Q: Which surface does this antibody Fv cover on its target, a pyridoxamine 5'-phosphate oxidase family protein from Actinophytocola sp.?

Target: MTETQPRRLGPEERAEALRLLGSVPYGRIVFTERALPAISPVSHIVDRGDVIVRVYAESAVLRAIGQIVAYEADHVDENATVDWSVVVIGVAEKEERAEEIARYDPLLTPALAPGTTHLIRIRPEVVTAQLSTTR

Starting design: VH: EVQLVESGGGLVQPDGSLRLSCAVSGYIYFNYYLINWIRQTPGKGLEWVASVYYDGDTNYNPSVKGRITISRDGSKNTFYLQMNSLRAEDTAVYYCAKPPIGGGTGGLGVWGQGTLVTVSS VL: DIQLTQSPSSLSASVGDRVTITCRASKSVDSPLFKYLNWYQQKPGRAPKLLIYAASKLQSGVPSRFSGSGSGTHFTLTISSLQPEDFATYYCQQSRIFPWTFGQGTKVEIK

Predicted complex (target, then binder):
């Protein structure tokens, strides 16, 4: 049983990895807060290759806007083995276009507190993946 | 927990039309990531017909392209297979099916019970 | 299109036997990330049930007597010790390239 190391992906592999990322409903965003790494679990979707995340207005995750961030999601099987892990690196941007917000709202986990959420878009610059291989 | 229920099958004449439905229950938000229609002829193999991703991207088997359309009711967790210009070879049990959460390799872990379509000759 | 051919088309076996079913693809179903080969069990009057995904990964709730192996164009499903509930038809399926395709099936019958 062999496990691959994380590596940067070419265009075709990136499409595969982004489909994996979209196949789970949440991940973790990694950003910088006061010169230290900060990690937050968030709900996401993948739309046309971009990662879309909902955050609450009081969330520390809003401080990630304008930063280069990492976004990670994975799937673990029933034997506690990581089937796959995908990391996307890109700039976190606030989504402010009303048409896009309306498109994404029904696709994301419903907000627990109405009227106080924002959407963040991450366009992947680098995509890496780690896979469990079994022979 | 997640259930798929097909409906809308029945007897139809050649060149007729029929719309099949696939109702998705359970975790409404994520349960429609990728919905597929698979058909099976009596005593024969399985054939993939069409799929739709949650972002609206669709794929069709060339054998049905131009006659069959997959769509989603945006206000409901219901998916449709619109079938037009039906032929005898379209007679089959039609299933809707989806991969499980994290199943990005297309293995279909959740299936409905199927609905029979019969195109009379 | 990728055609899948299973062998044998049918077999007879006894409870406790080791059973091996082969699936051959006309083109590789491997990508750099995954082996896009899945295995299903189907009993009469029921929908298929996923057993193995990504060539060798056991689906949740599937007994460990089922295993899958292979790469490229050659894949196998193995049942290490056949049980009474395992008499069914088995299908391989590729999800590498649309249209997705299934093998013709292998019927496993009680001897």
């Amino acid at each position: 049983m062999t496990e691959t190391q994380p590596r940067r992906l070419g265009p075709e592999e990136r499409a595969e990895a982004l489909r994996l990322l979209g196949s789970v409903p949440y991940g973790r965003i990694v950003f910088t807060e006061r010169a230290l790494p900060a990690i937050s679990p968030v709900s996401h979707i993948v739309d046309r290759g971009d990662v879309i995340v909902r955050v609450y207005a009081e969330s520390a995750v809003l401080r990630a806007i304008g930063q280069i961030v990492a976004y990670e999601a994975d799937h673990v099987d029933e034997n506690a083995t990581v089937d796959w892990s995908v990391v996307v690196i890109g700039v976190a941007e606030k989504e402010e276009r009303a048409e896009e917000i309306a498109r994404y709202d029904p696709l994301l986990t419903p907000a627990l507190a109405p009227g106080t959420t924002h959407l963040i878009r991450i366009r992947p610059e680098v995509v890496t993946a780690q896979l469990s291989t079994t022979r | 927990e997640v259930q798929l229920v097909e409906s809308g099958g029945g007897l139809v004449q050649p060149d007729g039309s029929l719309r099949l439905s696939c109702a998705v229950s359970g975790y409404i938000y994520f349960n429609y990531y990728l919905i597929n229609w698979i058909r099976q002829t009596p005593g024969k193999g399985l054939e993939w017909v069409a799929s739709v991703y949650y972002d609206g991207d669709t794929n069709y088997n060339p054998s049905v392209k131009g006659r069959i359309t997959i769509s989603r009711d945006g206000s409901k967790n219901t998916f449709y297979l619109q079938m037009n210009s039906l032929r005898a070879e379209d007679t089959a049990v039609y299933y809707c099916a989806k991969p499980p959460i994290g199943g990005g390799t297309g293995g279909l872990g959740v299936w409905g019970q199927g609905t029979l379509v019969t195109v009379s000759s | 299109d990728i055609q899948l051919t299973q062998s044998p088309s049918s077999l007879s076996a006894s409870v406790g036997d080791r059973v091996t079913i082969t699936c051959r693809a006309s083109k590789s179903v491997d990508s750099p990330l995954f082996k896009y080969l899945n295995w299903y069990q189907q009993k009469p009057g029921r929908a298929p049930k996923l057993l193995i995904y990504a060539a060798s990964k056991l689906q949740s709730g599937v007994p460990s007597r089922f295993s899958g192996s292979g790469s490229g164009t050659h894949f196998t499903l193995t049942i290490s010790s056949l049980q009474p509930e395992d008499f069914a038809t088995y299908y391989c399926q590729q999800s590498r390239i649309f249209p997705w395709t299934f093998g013709q099936g292998t019927k496993v019958e009680i001897k």

A: Mainly the helix from Glu12 to Ser23 and the loop after it, with neighboring patches around Val46, Asp83, Thr109 and Leu131. All structures and outcomes here are computed rather than measured, so real binding may differ. Numbering is sequential along each chain, and residues without a heavy-chain or light-chain label belong to the target.

Q: The first trial changes heavy-chain tyrosine 32 to asparagine and light-chain serine 60 to aspartate. The tyrosine grazes Pro106, and the serine hydrogen-bonds to Glu78. Does this weaken or strengthen binding?

A: It strengthens predicted binding, and both mutations are kept. The asparagine brushes Gly22, while the aspartate rests against Glu78 and bonds to its backbone. That fit may outweigh their like charges, though either mutation could be responsible.

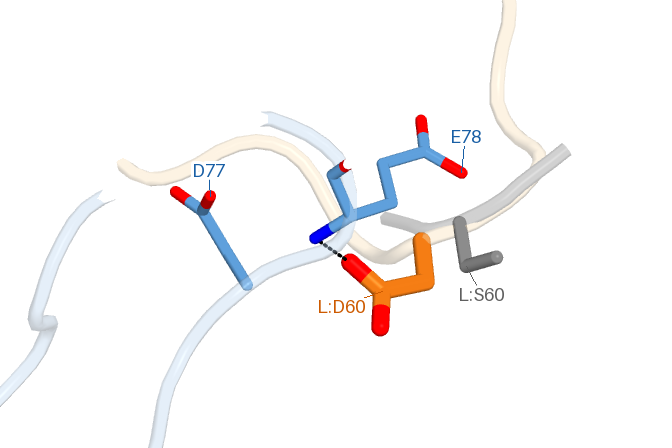
Light-chain serine 60 to aspartate beside Asp77 and Glu78, with the old side chain gray, the new one orange and target residues blue. Only one of the repeated predictions is pictured each time, with dashes for its possible hydrogen bonds; the text follows the consensus of the predictions, so the two can differ.

Q: Next come heavy-chain aspartate 57 to threonine, light-chain serine 31 to glycine and light-chain phenylalanine 34 to isoleucine. The aspartate has no lasting contact, the serine bonds to Glu16, and the phenylalanine lies against Leu20. How does this stack up against the best design so far?

A: Ahead in predicted binding, so all three carry forward. Isoleucine meets both Glu16 and Leu20, glycine only skims Glu16, and threonine stays clear. Removing a negative charge may help against this acidic surface, as may a refitted light-chain loop.

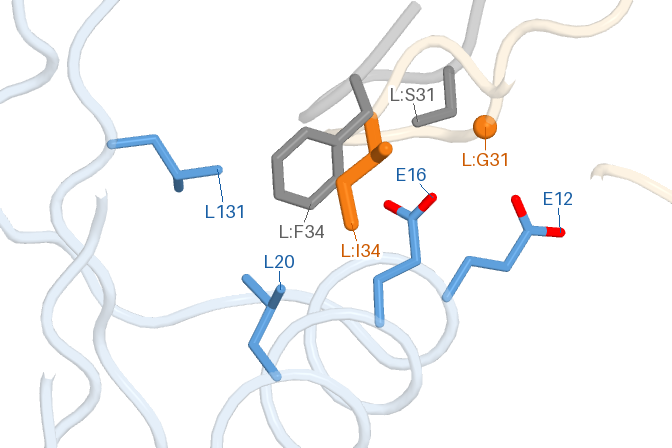
Light-chain phenylalanine 34 to isoleucine and serine 31 to glycine, near Glu16 and Leu20.

Q: Take heavy-chain phenylalanine 30 to alanine, heavy-chain glycine 102 to serine and light-chain leucine 33 to arginine. The phenylalanine covers Pro106 through Thr109, the glycine backbone bonds to Ser23 and Trp84, and the leucine touches Glu13 and Glu16. True or false: these favor binding?

A: False; they are predicted to disfavor it greatly. No reliable bound arrangement emerges. Lost hydrophobic contact or crowding at the glycine are possible causes.

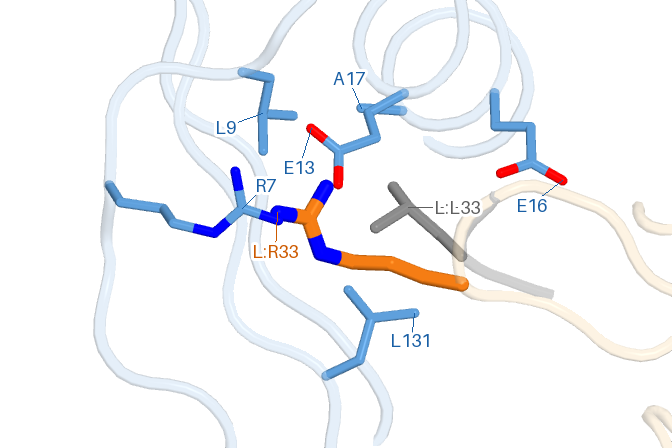
Light-chain leucine 33 to arginine, overlaid on the earlier pose near Glu13, Glu16 and Leu131.

Q: Consider heavy-chain isoleucine 101 to asparagine, with light-chain leucine 33 to phenylalanine and isoleucine 34 to threonine. The heavy-chain residue contacts Val24 and His75, and the light-chain pair covers Glu13, Glu16 and Leu20. Does the target get a stronger partner?

A: No, a much weaker one in the prediction. Phenylalanine reaches Leu9 and Leu131, but asparagine and threonine hardly engage. These polar replacements probably give up useful hydrophobic contact with Val24 and Leu20.

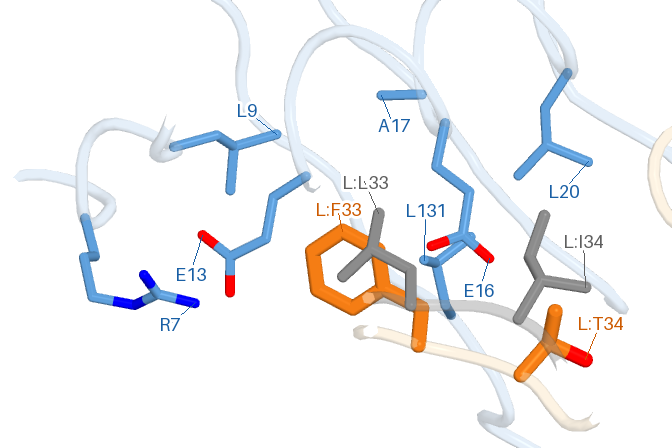
Light-chain leucine 33 to phenylalanine and isoleucine 34 to threonine, near Glu16, Leu20 and Leu131.

Q: Now the heavy chain takes asparagine 31 to histidine, tyrosine 54 to valine and isoleucine 101 to methionine. The asparagine grazes Gly22, Pro25, His44 and Ile45; the tyrosine bonds to Val46 and Asp47 and touches Leu107; the isoleucine sits on Val24. Is it true that binding stays about equal?

A: True, as modelled, so nothing is adopted. Histidine meets Ser23, valine retains Leu107, and methionine covers Val24 and Pro25. The tyrosine's hydrogen bonds seem dispensable, unless the other mutations compensate.

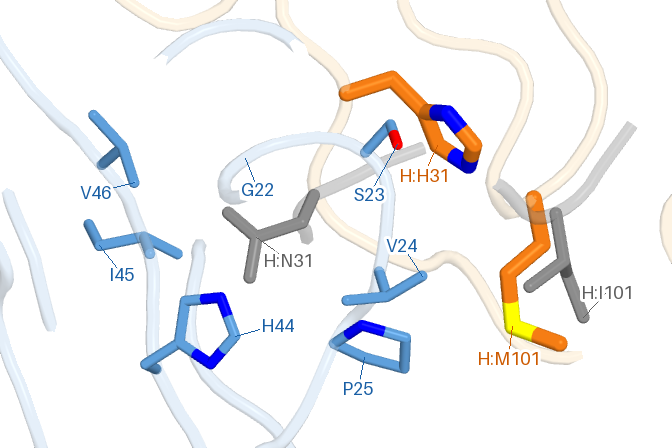
Heavy-chain asparagine 31 to histidine and isoleucine 101 to methionine, near Ser23, Val24 and Pro25.

Q: What about heavy-chain asparagine 31 to arginine, with light-chain leucine 33 to glutamate and lysine 57 to tyrosine? The asparagine is loosely engaged, the leucine touches Glu13 and Glu16, and the lysine forms a salt bridge with Asp83. Does binding weaken or strengthen?

A: It is predicted to weaken sharply, with no dependable placement of the antibody. Putting glutamate among acidic residues while removing the partner of Asp83 plausibly creates a charge mismatch.

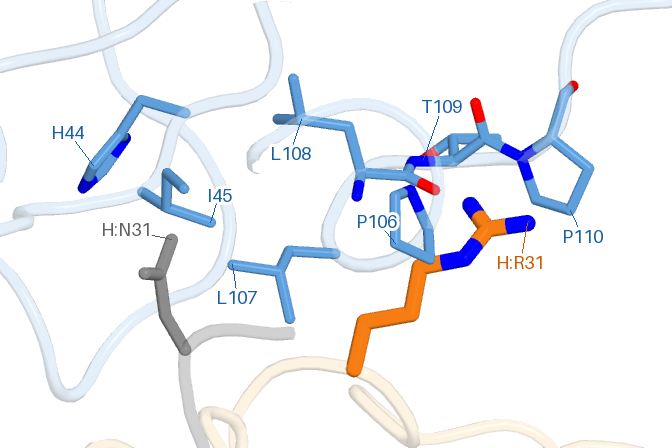
Heavy-chain asparagine 31 to arginine, overlaid on the earlier pose near His44, Ile45 and Leu107.

Q: Another trial pairs heavy-chain asparagine 31 to tyrosine with light-chain aspartate 60 to serine. The asparagine skims the Gly22 area, and the aspartate holds the Glu78 backbone. Where does this stand?

A: Roughly level in predicted binding, leaving the best design so far unchanged. Tyrosine settles against Ser23, while serine scarcely reaches Glu78. A gain and a loss may cancel.

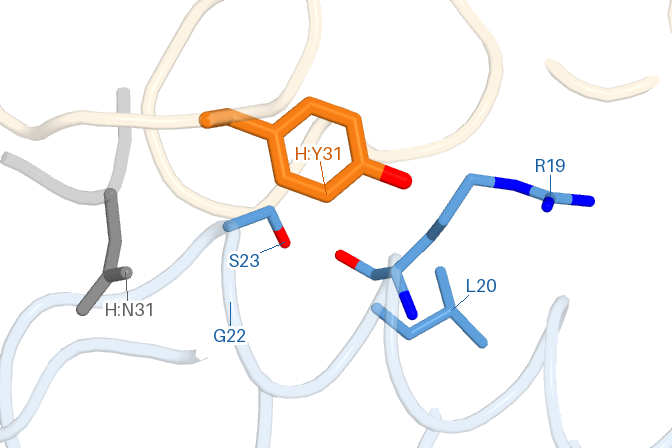
Heavy-chain asparagine 31 to tyrosine near Gly22 and Ser23, with the old binder overlaid on the new pose.

Q: Suppose heavy-chain asparagine 31 to tyrosine comes with heavy-chain tyrosine 54 to asparagine and light-chain proline 32 to alanine. The old asparagine makes glancing contacts, the old tyrosine meets Val46, Asp47 and Leu107, and the proline lies on Glu12, Glu13 and Glu16. True or false: this favors binding?

A: True in the prediction, and all three are kept. The new tyrosine spans Ser23, Val24 and Pro25, and the alanine backbone bonds to Glu16. The new asparagine only brushes Leu107, while heavy-chain Asp55 gains contact there and a salt bridge with Arg103. The smaller residues may let both chains settle better, though no mutation is isolated.

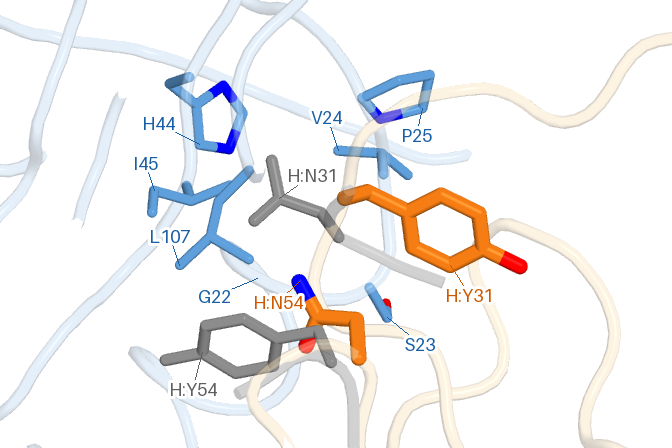
Heavy-chain asparagine 31 to tyrosine and tyrosine 54 to asparagine, near Ser23, Val24, Pro25 and Leu107.

Q: Next is heavy-chain aspartate 55 to glutamate, with light-chain alanine 32 to asparagine and aspartate 60 to histidine. The originals contact Arg103 and Leu107, the helix glutamates, and Asp77 and Glu78, respectively. Is this a stronger partner?

A: No, it is expected to be weaker. Glutamate preserves the salt bridge and asparagine bonds to Glu12. Histidine bonds to Glu78 but lacks the close fit against that loop, which may contribute.

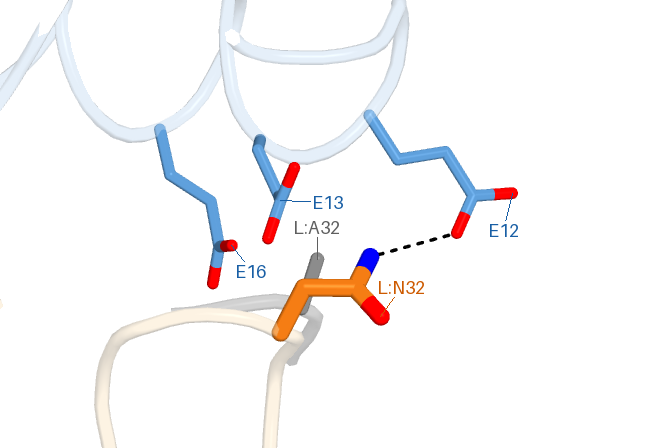
Light-chain alanine 32 to asparagine, beside Glu12, Glu13 and Glu16.

Q: Take heavy-chain asparagine 54 to tyrosine, with light-chain alanine 32 to phenylalanine and aspartate 60 to serine. The asparagine grazes Leu107, the alanine sits on Glu12 and Glu13, and the aspartate on Asp77 and Glu78. The claim is that binding stays about equal. True or false?

A: False; predicted binding is far worse. Tyrosine regains its bonds to Val46 and Asp47, phenylalanine lies across the helix glutamates, and serine contacts Glu78. However, heavy-chain Asn32 loses its bond to Val46 and heavy-chain Asp55 leaves Leu107, suggesting that the added bulk displaces neighbors.

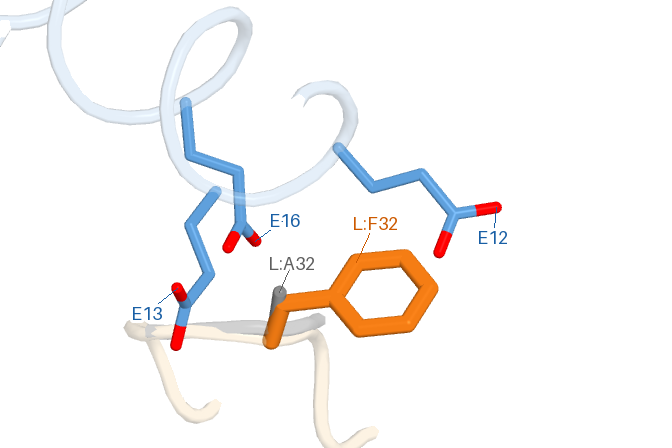
Light-chain alanine 32 to phenylalanine, beside Glu12, Glu13 and Glu16.

Q: What if heavy-chain phenylalanine 30 to tyrosine accompanies light-chain aspartate 60 to serine? The ring covers Leu107 through Pro110, and the aspartate leans on Asp77 and Glu78. Does that weaken or strengthen binding?

A: It weakens computed binding. Tyrosine covers the same residues, while serine keeps only hydrogen bonding to Glu78. The cost could lie in that looser fit or in placing a hydroxyl against a largely hydrophobic loop.

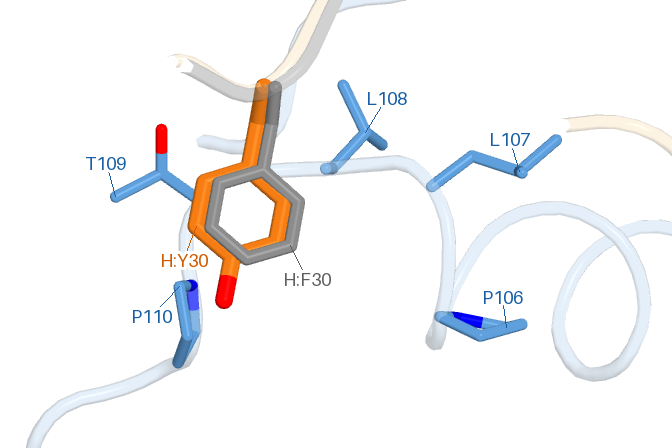
Heavy-chain phenylalanine 30 to tyrosine, beside Pro106 through Pro110.

Q: The light chain now takes leucine 33 to isoleucine and isoleucine 34 to methionine. The leucine touches Glu13, Glu16 and Leu131, and its neighbor touches Leu20. How does this compare with the best design so far?

A: Behind it in predicted binding. The new isoleucine adds Ala17, Leu20 and Ala129, and methionine extends to Asp83 and Trp84. Light-chain Lys57 loses its bond to the Asp83 backbone, so the longer reach may disturb an existing fit.

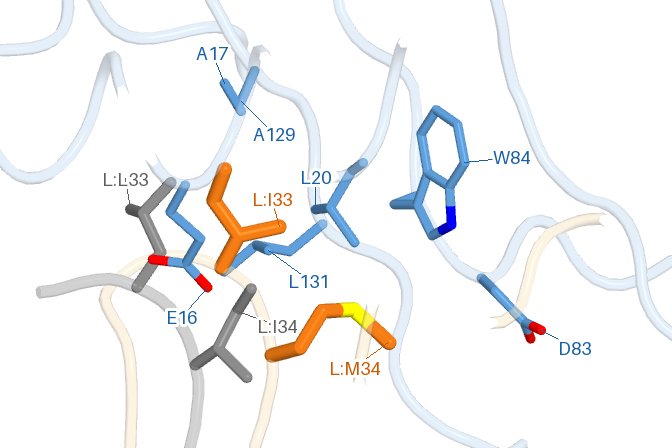
Light-chain leucine 33 to isoleucine and isoleucine 34 to methionine, near Leu20, Asp83, Trp84 and Leu131.

Q: Consider heavy-chain tyrosine 29 to isoleucine and tyrosine 31 to leucine, plus light-chain alanine 32 to tyrosine. Both old rings touch Pro25, the second also Ser23 and Val24, and the alanine meets the helix glutamates. True or false: binding benefits?

A: False; it is predicted to suffer greatly. Isoleucine shifts to Leu108 and Thr109, leucine retains only Pro25, and the new tyrosine bonds to Glu12. Thinner coverage around Val24 and extra bulk against the helix are both plausible causes.

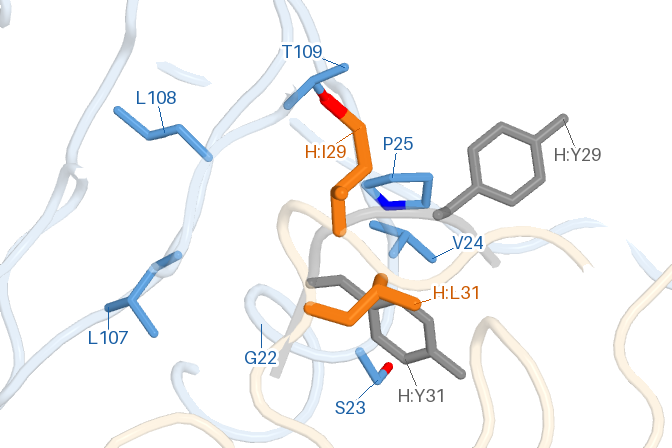
Heavy-chain tyrosine 31 to leucine and tyrosine 29 to isoleucine, near Ser23, Pro25 and Thr109.

Q: Next are heavy-chain tyrosine 31 to isoleucine and glycine 102 to aspartate, with light-chain tyrosine 53 to glutamate. The first covers Ser23 through Pro25, the second bonds to Ser23 and Trp84, and the third to Asp83. Does the target gain a stronger partner?

A: No, a far weaker one is predicted, and its position is too uncertain to assign contacts. Aspartate may not fit where glycine approaches so closely, and glutamate probably repels Asp83.

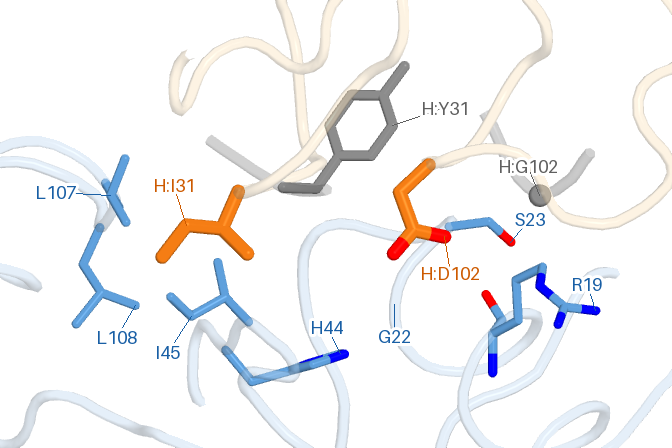
Heavy-chain tyrosine 31 to isoleucine and glycine 102 to aspartate, overlaid on the earlier pose near Gly22, Ser23 and His44.

Q: Take heavy-chain tyrosine 29 to phenylalanine and aspartate 55 to isoleucine, with light-chain tyrosine 36 to valine. In order, the originals touch Pro25, pair with Arg103, and hydrogen-bond to Glu16 and Arg19. Is it true that binding is about equal?

A: False; modelled binding is much worse. Phenylalanine keeps Pro25, and isoleucine meets Asp47, Tyr104 and Leu107 but cannot form a salt bridge. Valine makes no lasting contact. The lost polar interactions probably matter.

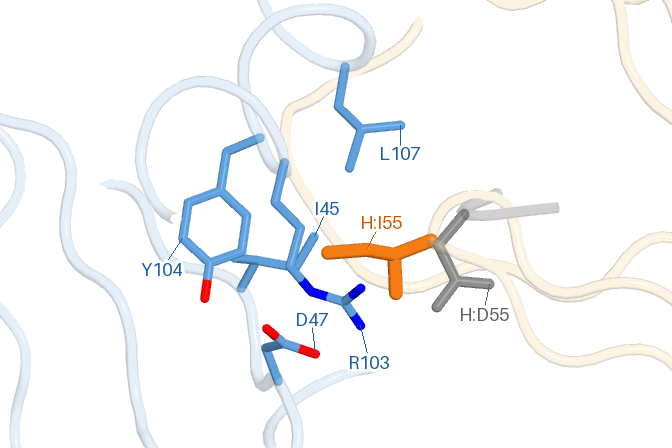
Heavy-chain aspartate 55 to isoleucine, near Asp47, Arg103, Tyr104 and Leu107.

Q: What of heavy-chain isoleucine 101 to leucine and light-chain leucine 33 to glycine? The former rests on Val24, the latter on Glu13, Glu16 and Leu131. Does binding weaken or strengthen?

A: It weakens greatly in the prediction, which offers no trustworthy complex. Glycine removes a side chain and may loosen the loop, although the altered branching at heavy-chain position 101 could also contribute.

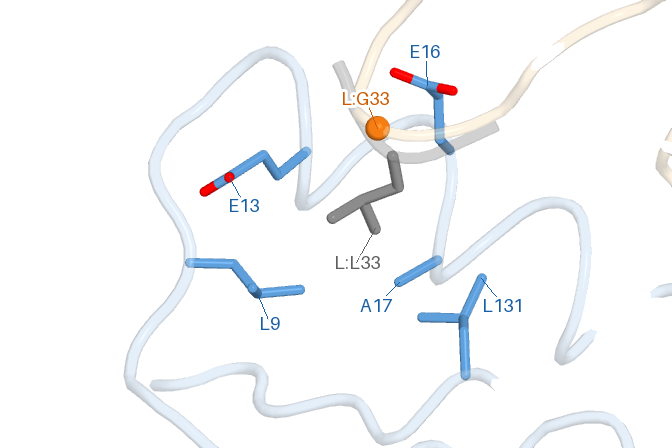
Light-chain leucine 33 to glycine, overlaid on the earlier pose near Glu13, Glu16 and Leu131.

Q: Consider heavy-chain tyrosine 31 to glycine and asparagine 32 to tyrosine, with light-chain aspartate 60 to serine. The old tyrosine covers Ser23 through Pro25, the asparagine bonds to the Gly22 and Val46 backbones, and the aspartate holds Glu78. How does this stack up?

A: Behind the best design so far in predicted binding. Glycine and serine hardly touch the target. The new tyrosine keeps the Gly22 bond and meets Arg19 but loses Val46, and the Arg103 salt bridge disappears. These scattered losses probably add up.

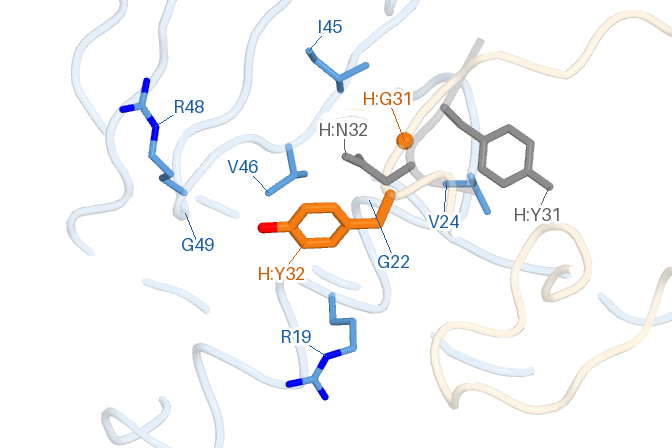
Heavy-chain asparagine 32 to tyrosine and tyrosine 31 to glycine, near Arg19, Gly22, Val24 and Val46.

Q: Which design is best overall?

A: The one from the eighth trial, predicted to bind far better than the start, with a confidently modelled interface. It carries heavy-chain Tyr31, Asn32, Asn54 and Thr57, and light-chain Gly31, Ala32, Ile34 and Asp60.

Final design: VH: EVQLVESGGGLVQPDGSLRLSCAVSGYIYFYNYLINWIRQTPGKGLEWVASVYNDGTTNYNPSVKGRITISRDGSKNTFYLQMNSLRAEDTAVYYCAKPPIGGGTGGLGVWGQGTLVTVSS VL: DIQLTQSPSSLSASVGDRVTITCRASKSVDGALIKYLNWYQQKPGRAPKLLIYAASKLQDGVPSRFSGSGSGTHFTLTISSLQPEDFATYYCQQSRIFPWTFGQGTKVEIK

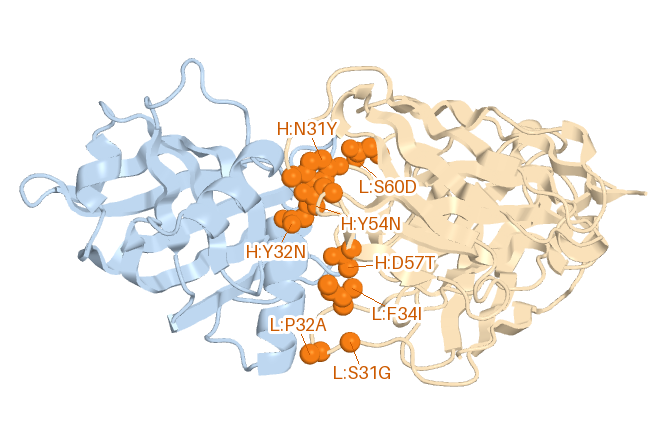
The whole final complex, with the target pale blue, the binder pale orange and side chains that differ from the start as orange spheres.

Q: What does this target want from a binder?

A: Every trial combines mutations, so individual preferences are inferences. In the heavy chain, the predictions favor phenylalanine at 30 against Leu107 through Pro110, tyrosine at 31 over Ser23 through Pro25, and isoleucine or perhaps methionine at 101 on Val24. They also favor heavy-chain Asn32 and Gly102 for bonds to the target backbone, and heavy-chain Asp55 opposite Arg103.

In the light chain, they favor a small residue at 32, then leucine and isoleucine against the helix. Light-chain Tyr36 supplies hydrogen bonds to Glu16 and Arg19, light-chain Tyr53 and Lys57 hold Asp83, and light-chain Asp60 fits against Glu78.

They disfavor designs with bulky rings at light-chain 32, charge or glycine at light-chain 33, a side chain at heavy-chain 102, or an acid facing Asp83. Extra contacts seem to help little when established ones are lost in exchange.